User: A protein surface that mixes greasy side chains, charged groups and the backbone of a strand poses a chemical problem: a binder must cover the nonpolar parts without leaving polar atoms stranded. Here that surface belongs to 3-deoxy-manno-octulosonate cytidylyltransferase from Pseudomonadota.

The target sequence: MVVNVQGDEPLIAPELIDRTAEVLVENNVQMATAAHELHDFDELMNPNAVKVVLDKNRNAIYFSRAPIPYPRDAMRAGKREMPFETAVLRHIGIYAYRVGFLQRYTEMSVSSLETIESLEQLRVLWHGYSIAVETAKEAPAAGVDTQEDLDRVRAVFQTV

The starting minibinder, 79 residues long: GILEEIRRILRKLVEKYGNDPRKVYKELDKEAEKLGYDVIAVNTPYKYEDSYPDYVEFDGYKYAVNVLPTKTVVLYIFN

This is the structural model for those sequences.
């Protein structure tokens, strides 16, 4: 597959989109999303960047605007250092879901967690469903990191 | 193959229900299940319709499908 970048915004690699659907099936869950490795301490601290932490099976434990995982020892020492024990992950606005799950989603009450964080995907976790996460080493090539792009992705849940 | 069969089904569903994306994906899910396939819907603001030139368009909605090795149909819905 060849992407033409002659003055146009480059296409996201379809592999990440397809891998997000595959991780949903592999983990036998109802929903999946994606994340990329984040290496910049300022981005870890940036509340406009959504961070996600995963369990050993690549399911989300939590999404937050807060710096998660929290680098406690570095912070206590006054050091602006990224954790090295695991990659810090920034959420990517790609969502995959089983068709049947969308019907159940309309029955889910709004959670306090999603209201506090302003992160609609937390409703899914709050109701006890897992979200699988496909990880990438680098950010997608275009346009998803703006608040406007994130708002467009959240509207997917509203169109069901 | 199976991709051609799924695309044929998608075209028929879009012809009938193309102004109602929720109906299209619900009916596709039923049809794919008969073939032993899971249907996973994907939405994203990323521009990717040029990677799927065989999309079907109706009333401003664009639909495309792919078949993955894991007996999975991926349904791409983009506006």
């Amino acid at each position: 597959m060849v992407v033409n970048v002659q003055g146009d915004e480059p296409l996201i690699a379809p592999e990440l989109i397809d891998r997000t659907a595959e991780v949903l099936v592999e983990n036998n869950v109802q929903m999946a999303t994606a994340a990329h490795e984040l290496h910049d301490f300022d981005e870890l601290m940036n509340p406009n960047a959504v961070k996600v932490v995963l369990d050993k099976n690549r399911n989300a434990i939590y999404f937050s605007r807060a710096p998660i995982p929290y680098p406690r020892d570095a912070m206590r020492a006054g050091k602006r250092e990224m954790p090295f024990e695991t990659a810090v992950l920034r959420h990517i606005g790609i969502y995959a879901y089983r068709v049947g799950f969308l019907q159940r989603y309309t029955e889910m009450s709004v959670s306090s967690l999603e209201t506090i964080e302003s992160l609609e995907q937390l409703r899914v976790l709050w109701h006890g469903y897992s979200i699988a996460v496909e990880t990438a080493k680098e950010a997608p090539a275009a346009g998803v990191d703006t608040q406007e792009d994130l708002d467009r992705v959240r509207a997917v849940f509203q169109t069901v | 193959g199976i991709l051609e069969e799924i695309r044929r089904i998608l075209r028929k569903l879009v012809e009938k229900y193309g102004n109602d994306p929720r109906k299209v994906y619900k009916e596709l899910d039923k049809e794919a299940e008969k073939l032993g396939y899971d249907v996973i819907a994907v939405n994203t603001p990323y521009k990717y319709e040029d990677s799927y030139p065989d999309y079907v368009e109706f009333d401003g909605y664009k639909y495309a499908v792919n078949v993955l090795p894991t007996k999975t149909v991926v349904l791409y819905i983009f506006n």

How do they meet?

Expert: Every structure and binding effect here comes from calculation, not measurement. The binder's first strand pairs with the target's backbone at Y95 and Y97, its second helix lies against target V99, and the loop after the strand reaches target I12 and I94. Each step is compared with the best design so far, and only improvements carry forward.

User: The first step is R22M/Y48L. Binder R22, in the second helix, touches target V160, and loop residue Y48 rests on target I17. What happens?

Expert: Predicted binding is about the same, so the start stays. M22 meets target L102, L48 only grazes target I17, and binder Y25 gains hydrogen bonds to the target backbone. Gains and losses may offset each other.

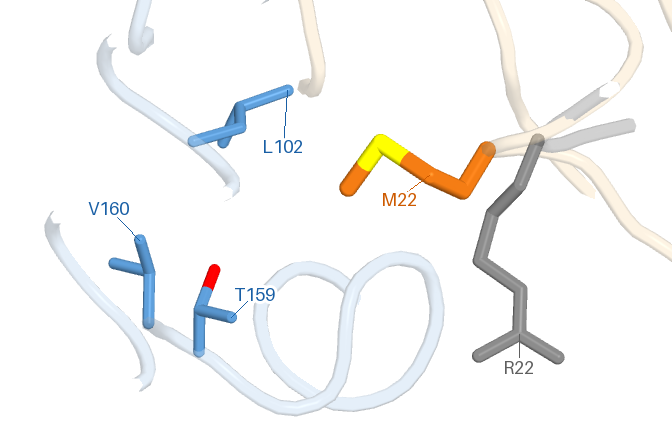
R22M near target L102 and V160, with the old side chain gray, the new one orange and target residues blue. In every panel, a dashed line is a polar contact in that particular model; the text goes by what most predictions agree on, which may be fewer bonds.

User: What about D29N, where the second helix's aspartate lies against target V99?

Expert: It ranks about level and is set aside. Asparagine keeps the same contact, suggesting that removing the charge achieves little while the side chain remains polar.

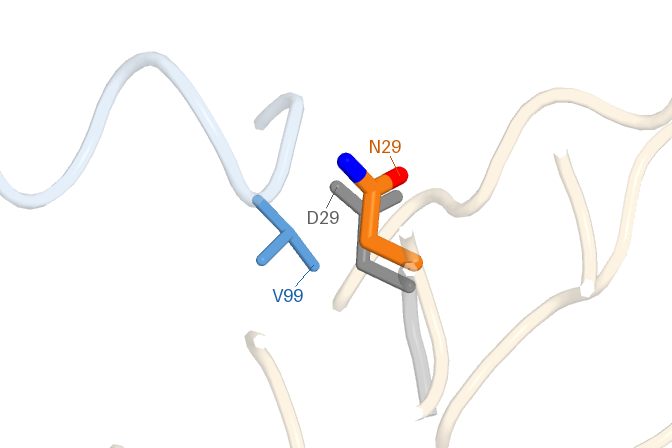
D29N beside target V99.

User: Next is I40Y/L68R. I40, in the first strand, contacts target A21, L24, V25, A96 and R98, while L68, in the third, touches target D18 and E22.

Expert: This is expected to be a far weaker binder. No reliable pose emerges, so the new contacts are unknown. Tyrosine may be too large for the mostly nonpolar niche around I40, but the arginine could also be responsible.

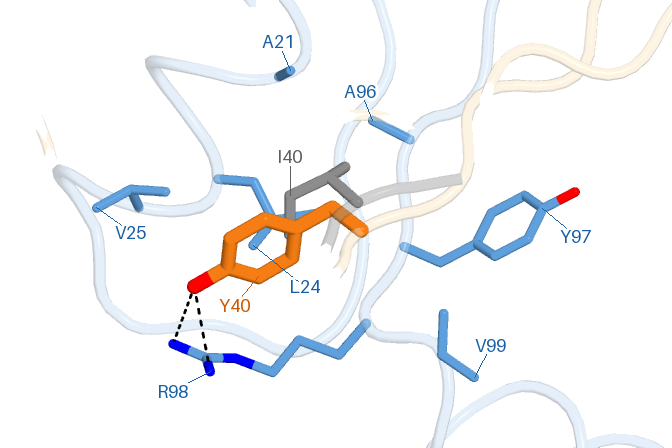
I40Y with target A21, L24, V25, A96 and R98.

User: And V42E/Y52H? Strand residue V42 sits on target I17 and A96, and loop residue Y52 brushes target P14 and D18.

Expert: Predicted affinity falls. E42 lies among target I17, I94 and A96, H52 skims target D18, and binder T44 loses its hydrogen bond to target G93. Burying a carboxylate among nonpolar groups is a plausible cost, though neither mutation is tested alone.

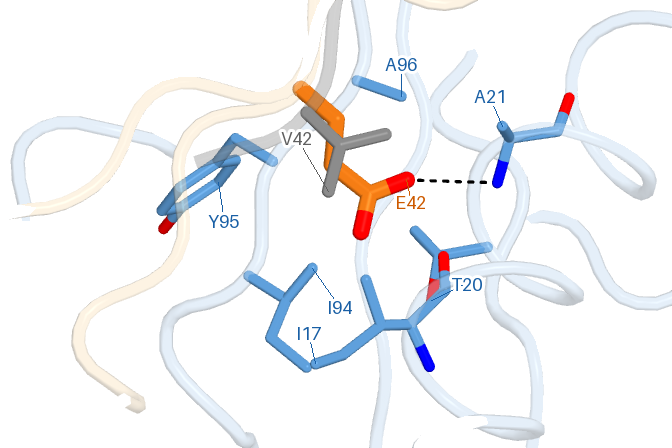
V42E among target I17, I94 and A96.

User: R22N/A41S changes the arginine on target V160 and the strand alanine that touches target Y97 and pairs with its backbone. How does it fare?

Expert: The calculation disfavors it. N22 has no lasting contact, while S41 preserves both interactions with target Y97. Either the lost helix contact or a poorly satisfied hydroxyl might explain this.

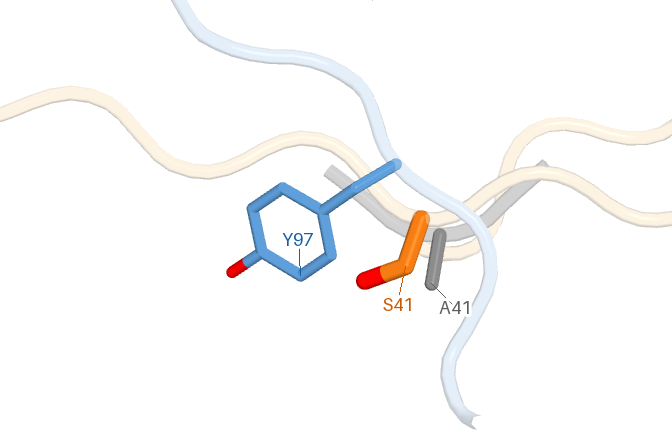
A41S beside target Y97, with the old binder overlaid on the new pose.

User: In Y25A/T44S, helix residue Y25 starts against target V99 and L102. Strand residue T44 touches target I94 and hydrogen-bonds to the backbone of target G93. What follows?

Expert: Predicted binding is stronger, making this the best design so far. A25 retains target V99, S44 meets target I17, and binder Y46 gains target A13. Smaller side chains may let the binder settle more comfortably, but the credit cannot be divided.

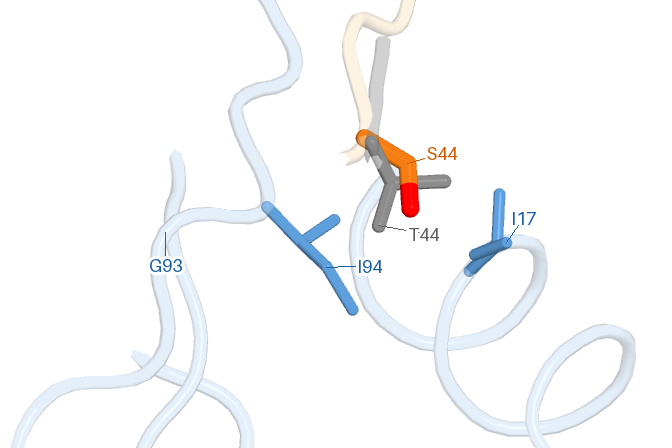
T44S near target I17, G93 and I94.

User: On that background comes R22S/P45Y. R22 now touches target F157 and V160 and hydrogen-bonds to their backbones, and loop residue P45 contacts target G93 and I94.

Expert: Predicted affinity hardly moves, and neither mutation is kept. S22 touches target V160 without the hydrogen bonds, while Y45 reaches target D149 and V153. New loop contacts may compensate for the loss.

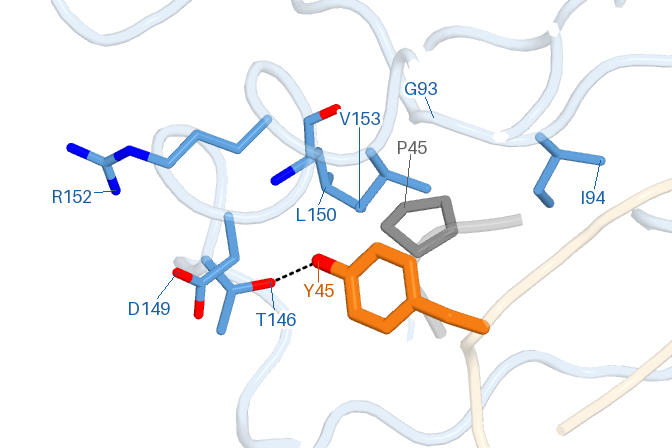
P45Y with target G93, I94, D149 and V153.

User: What of D29I/N43R? D29 lies on target V99, and strand residue N43 pairs with the backbone of target Y95.

Expert: The pair ranks worse. I29 still touches target V99, and R43 keeps the pairing while adding target V156. These contacts do not explain the decline.

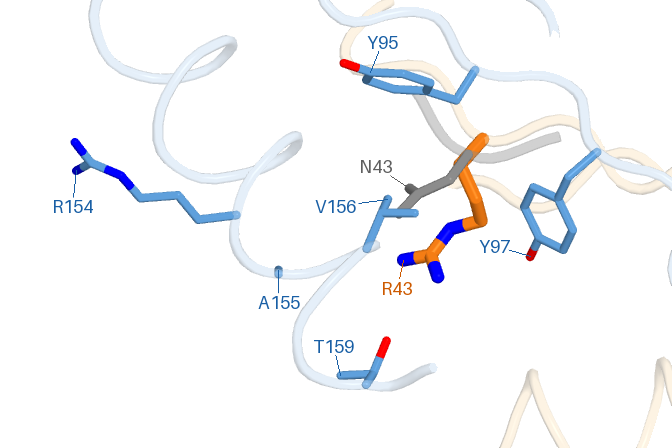
N43R near target Y95, Y97 and V156.

User: Y46F/T70F alters two loop residues. Y46 nestles among target A13, I92, I94, P140, V144 and L150, and T70 touches target V25. Does it matter?

Expert: The calculation has no clear preference, so nothing carries forward. F46 retains all those neighbors except target L150, and F70 stays on target V25. The tyrosine hydroxyl appears dispensable.

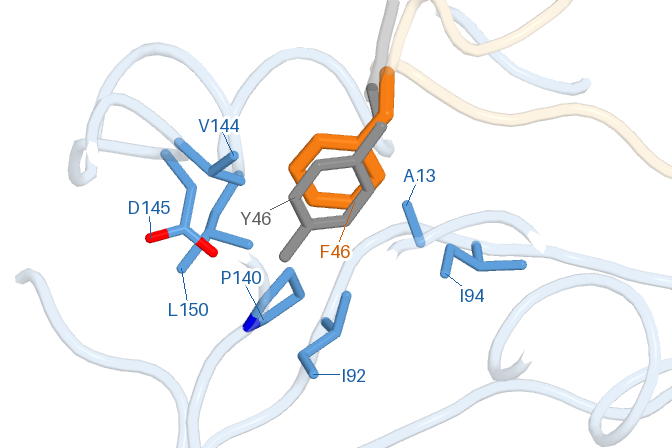
Y46F among target A13, I92, I94, P140 and V144.

User: Y46S/I77R changes that same tyrosine, along with a fourth-strand isoleucine that has no regular target contact. What is predicted?

Expert: Predicted binding is weaker. The pose shifts, S46 makes no lasting contact, and R77 merely brushes target A155. Removing the ring probably leaves its hydrophobic pocket unfilled, although R77 may contribute.

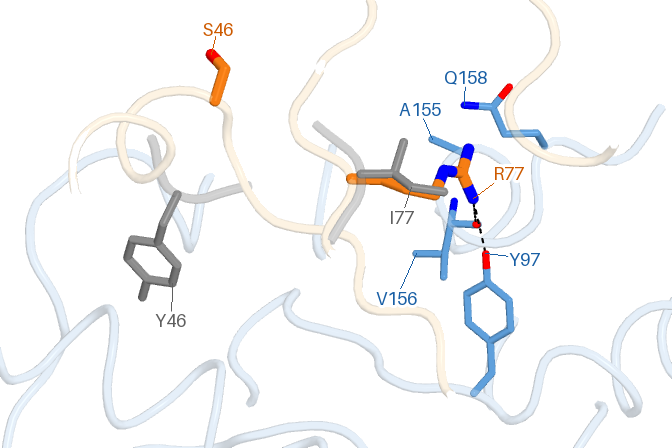
Y46S/I77R with target Y97, A155, V156 and Q158, the old binder overlaid on the new pose.

User: How about S51Y alone, at a loop serine touching target P14?

Expert: It ranks much the same and is not retained. Tyrosine also rests on target P14, so the larger side chain finds no new partner.

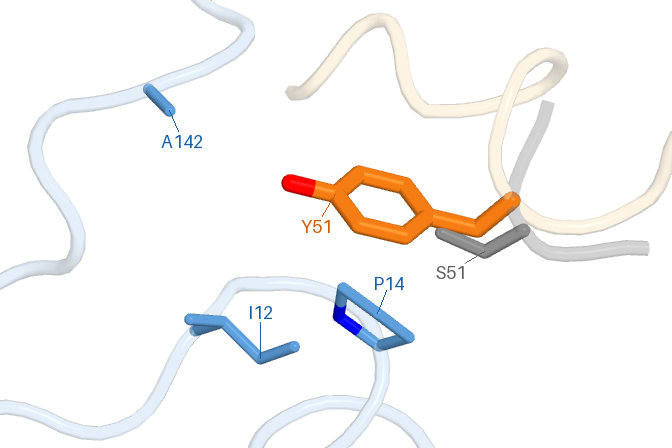
S51Y near target I12, P14 and A142.

User: D29L/S51Y combines that mutation beside target P14 with a change to the aspartate on target V99. What then?

Expert: Predicted affinity rises, and both mutations carry forward. L29 lies on target V99, and Y51 touches target I12 and P14. Since S51Y alone is neutral, leucine or the combination seems responsible. Leucine plausibly suits a valine neighbor better than aspartate or asparagine does, though the decline with D29I/N43R shows that a nonpolar residue here is no guarantee.

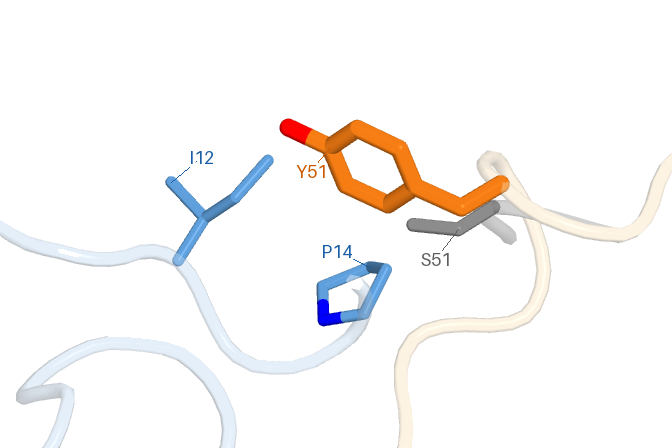
S51Y beside target I12 and P14.

User: Nearby in the helix, K26 touches target L102. What does K26L do?

Expert: Predicted binding is essentially unchanged, so lysine stays. Leucine touches the same residue, and lysine's hydrocarbon stem may already do that job.

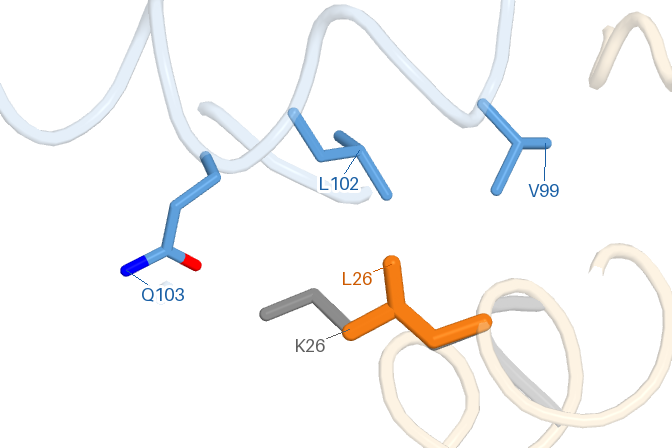
K26L near target V99, L102 and Q103.

User: In Y48E/Y61R, Y48 currently rests on target P14, while third-strand Y61 has no persistent contact. How does this step rank?

Expert: About equal, and it is left behind. E48 touches target I17, R61 remains unengaged, and binder R22 loses its hydrogen bond to target F157. Together with the earlier leucine, this suggests position 48 is tolerant.

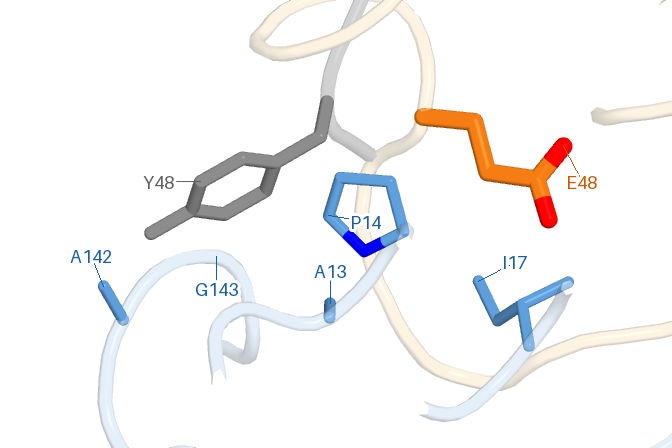
Y48E near target A13, P14 and I17.

User: Consider A25W/A41R. A25 touches target V99, and A41 lies against target Y97, paired with its backbone.

Expert: Predicted affinity falls sharply. Both new side chains reach target L102 and the pairing survives, but the pose shifts. Binder R22 and K47 lose hydrogen bonds to target F157 and G143, respectively. Two bulky residues probably crowd a space that accommodates alanines.

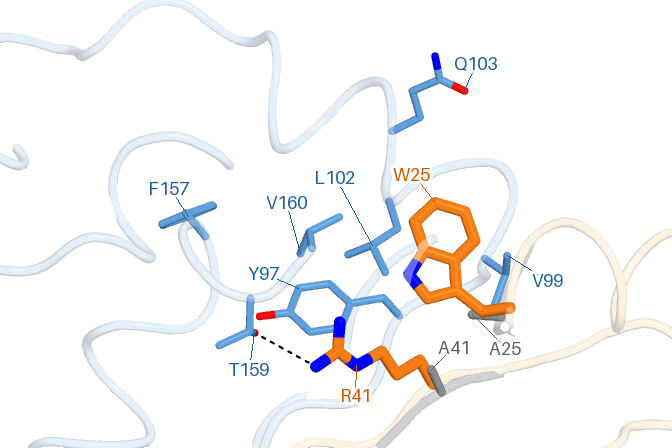
A25W/A41R with target Y97, V99 and L102.

User: What about L29D/Y46N? L29 covers target V99, and Y46 contacts target A13, I94, P140, G143, V144 and L150.

Expert: This is expected to be a weaker binder. D29 stays on target V99, while N46 moves to target P10, L11 and I12, hydrogen-bonding to the backbone of P10. That bond apparently cannot repay the loss of nonpolar surface at the two positions.

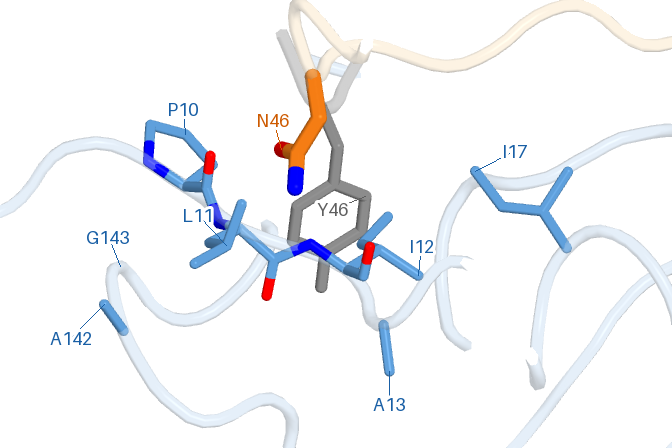
Y46N near target P10, L11, I12 and A13.

User: Loop residue K47 makes a backbone hydrogen bond with target G143. How does K47F fare?

Expert: It is favored by the calculation and is kept. F47 loses that bond and only grazes target V2. Elsewhere, binder V42 gains target A21, binder N43 hydrogen-bonds to target Y97, and binder Y46 regains target I92, while some other contacts lapse. The ring's own contacts do not explain the gain, which may come from reseating the loop and strand.

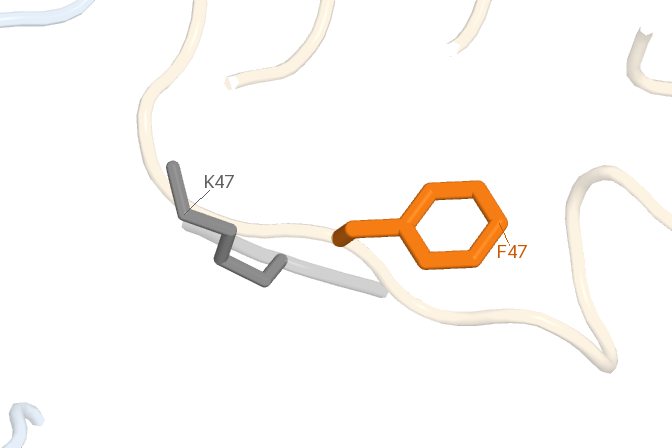
K47F with the old binder overlaid on the new pose and no target residue near enough to draw.

User: And S44L/Y76D? S44 touches target I17 and I94, while fourth-strand Y76 rests on target I17 and hydrogen-bonds to target D18.

Expert: It ranks worse. L44 keeps the same neighbors, but D76 disengages, the pose shifts, and the contacts just gained by binder V42, N43 and Y46 disappear. Aspartate may be repelled by target D18, and leucine may crowd the strand.

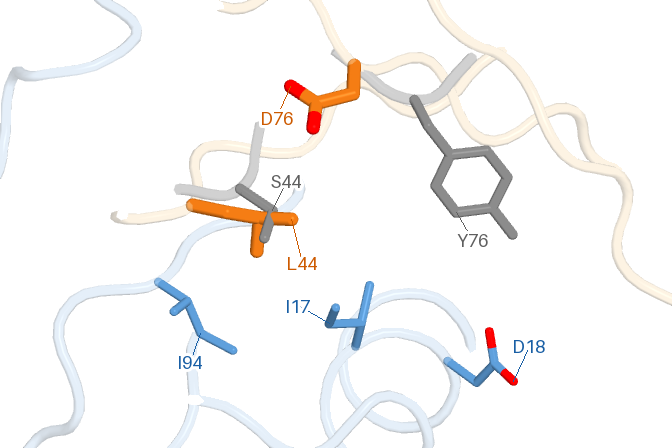
S44L/Y76D with target I17, D18 and I94.

User: Which design ranks best overall, and what does this target want?

Expert: The best carries Y25A/D29L/T44S/K47F/S51Y, and its predicted binding is far stronger than that of the start, with a confidently modelled interface.

Its sequence: GILEEIRRILRKLVEKYGNDPRKVAKELLKEAEKLGYDVIAVNSPYFYEDYYPDYVEFDGYKYAVNVLPTKTVVLYIFN

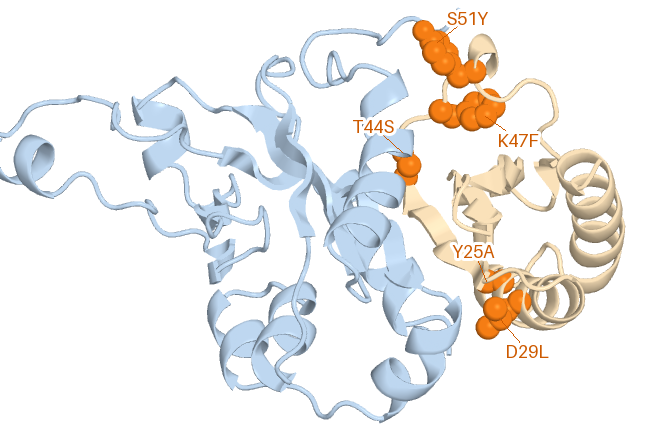
The whole final complex, with the target pale blue, the binder pale orange and side chains that differ from the start as orange spheres.

The predictions favor a binder strand whose backbone at V39, A41 and N43 pairs with target V99, Y97 and Y95, with binder D38 forming a salt bridge to target R98. Along that strand they prefer aliphatic side chains at 40 and 42 and small ones at 41 and 44. The binder helix does best with a small residue at 25 and leucine at 29 against target V99.

They also favor an aromatic ring at binder position 46 against target I92 and I94, and tyrosine at 76 spanning target I17 and D18. Phenylalanine at binder position 47 seems to help indirectly, tyrosine at 51 is part of a gain only alongside L29, and 48 accepts varied chemistry.

The calculation disfavors variants that add bulk at binder positions 25, 40, 41 or 44, place charge at 42, 43 or 76, or remove the ring at 46. Each of those warnings rests on paired mutations, so the blame on any single position remains an inference.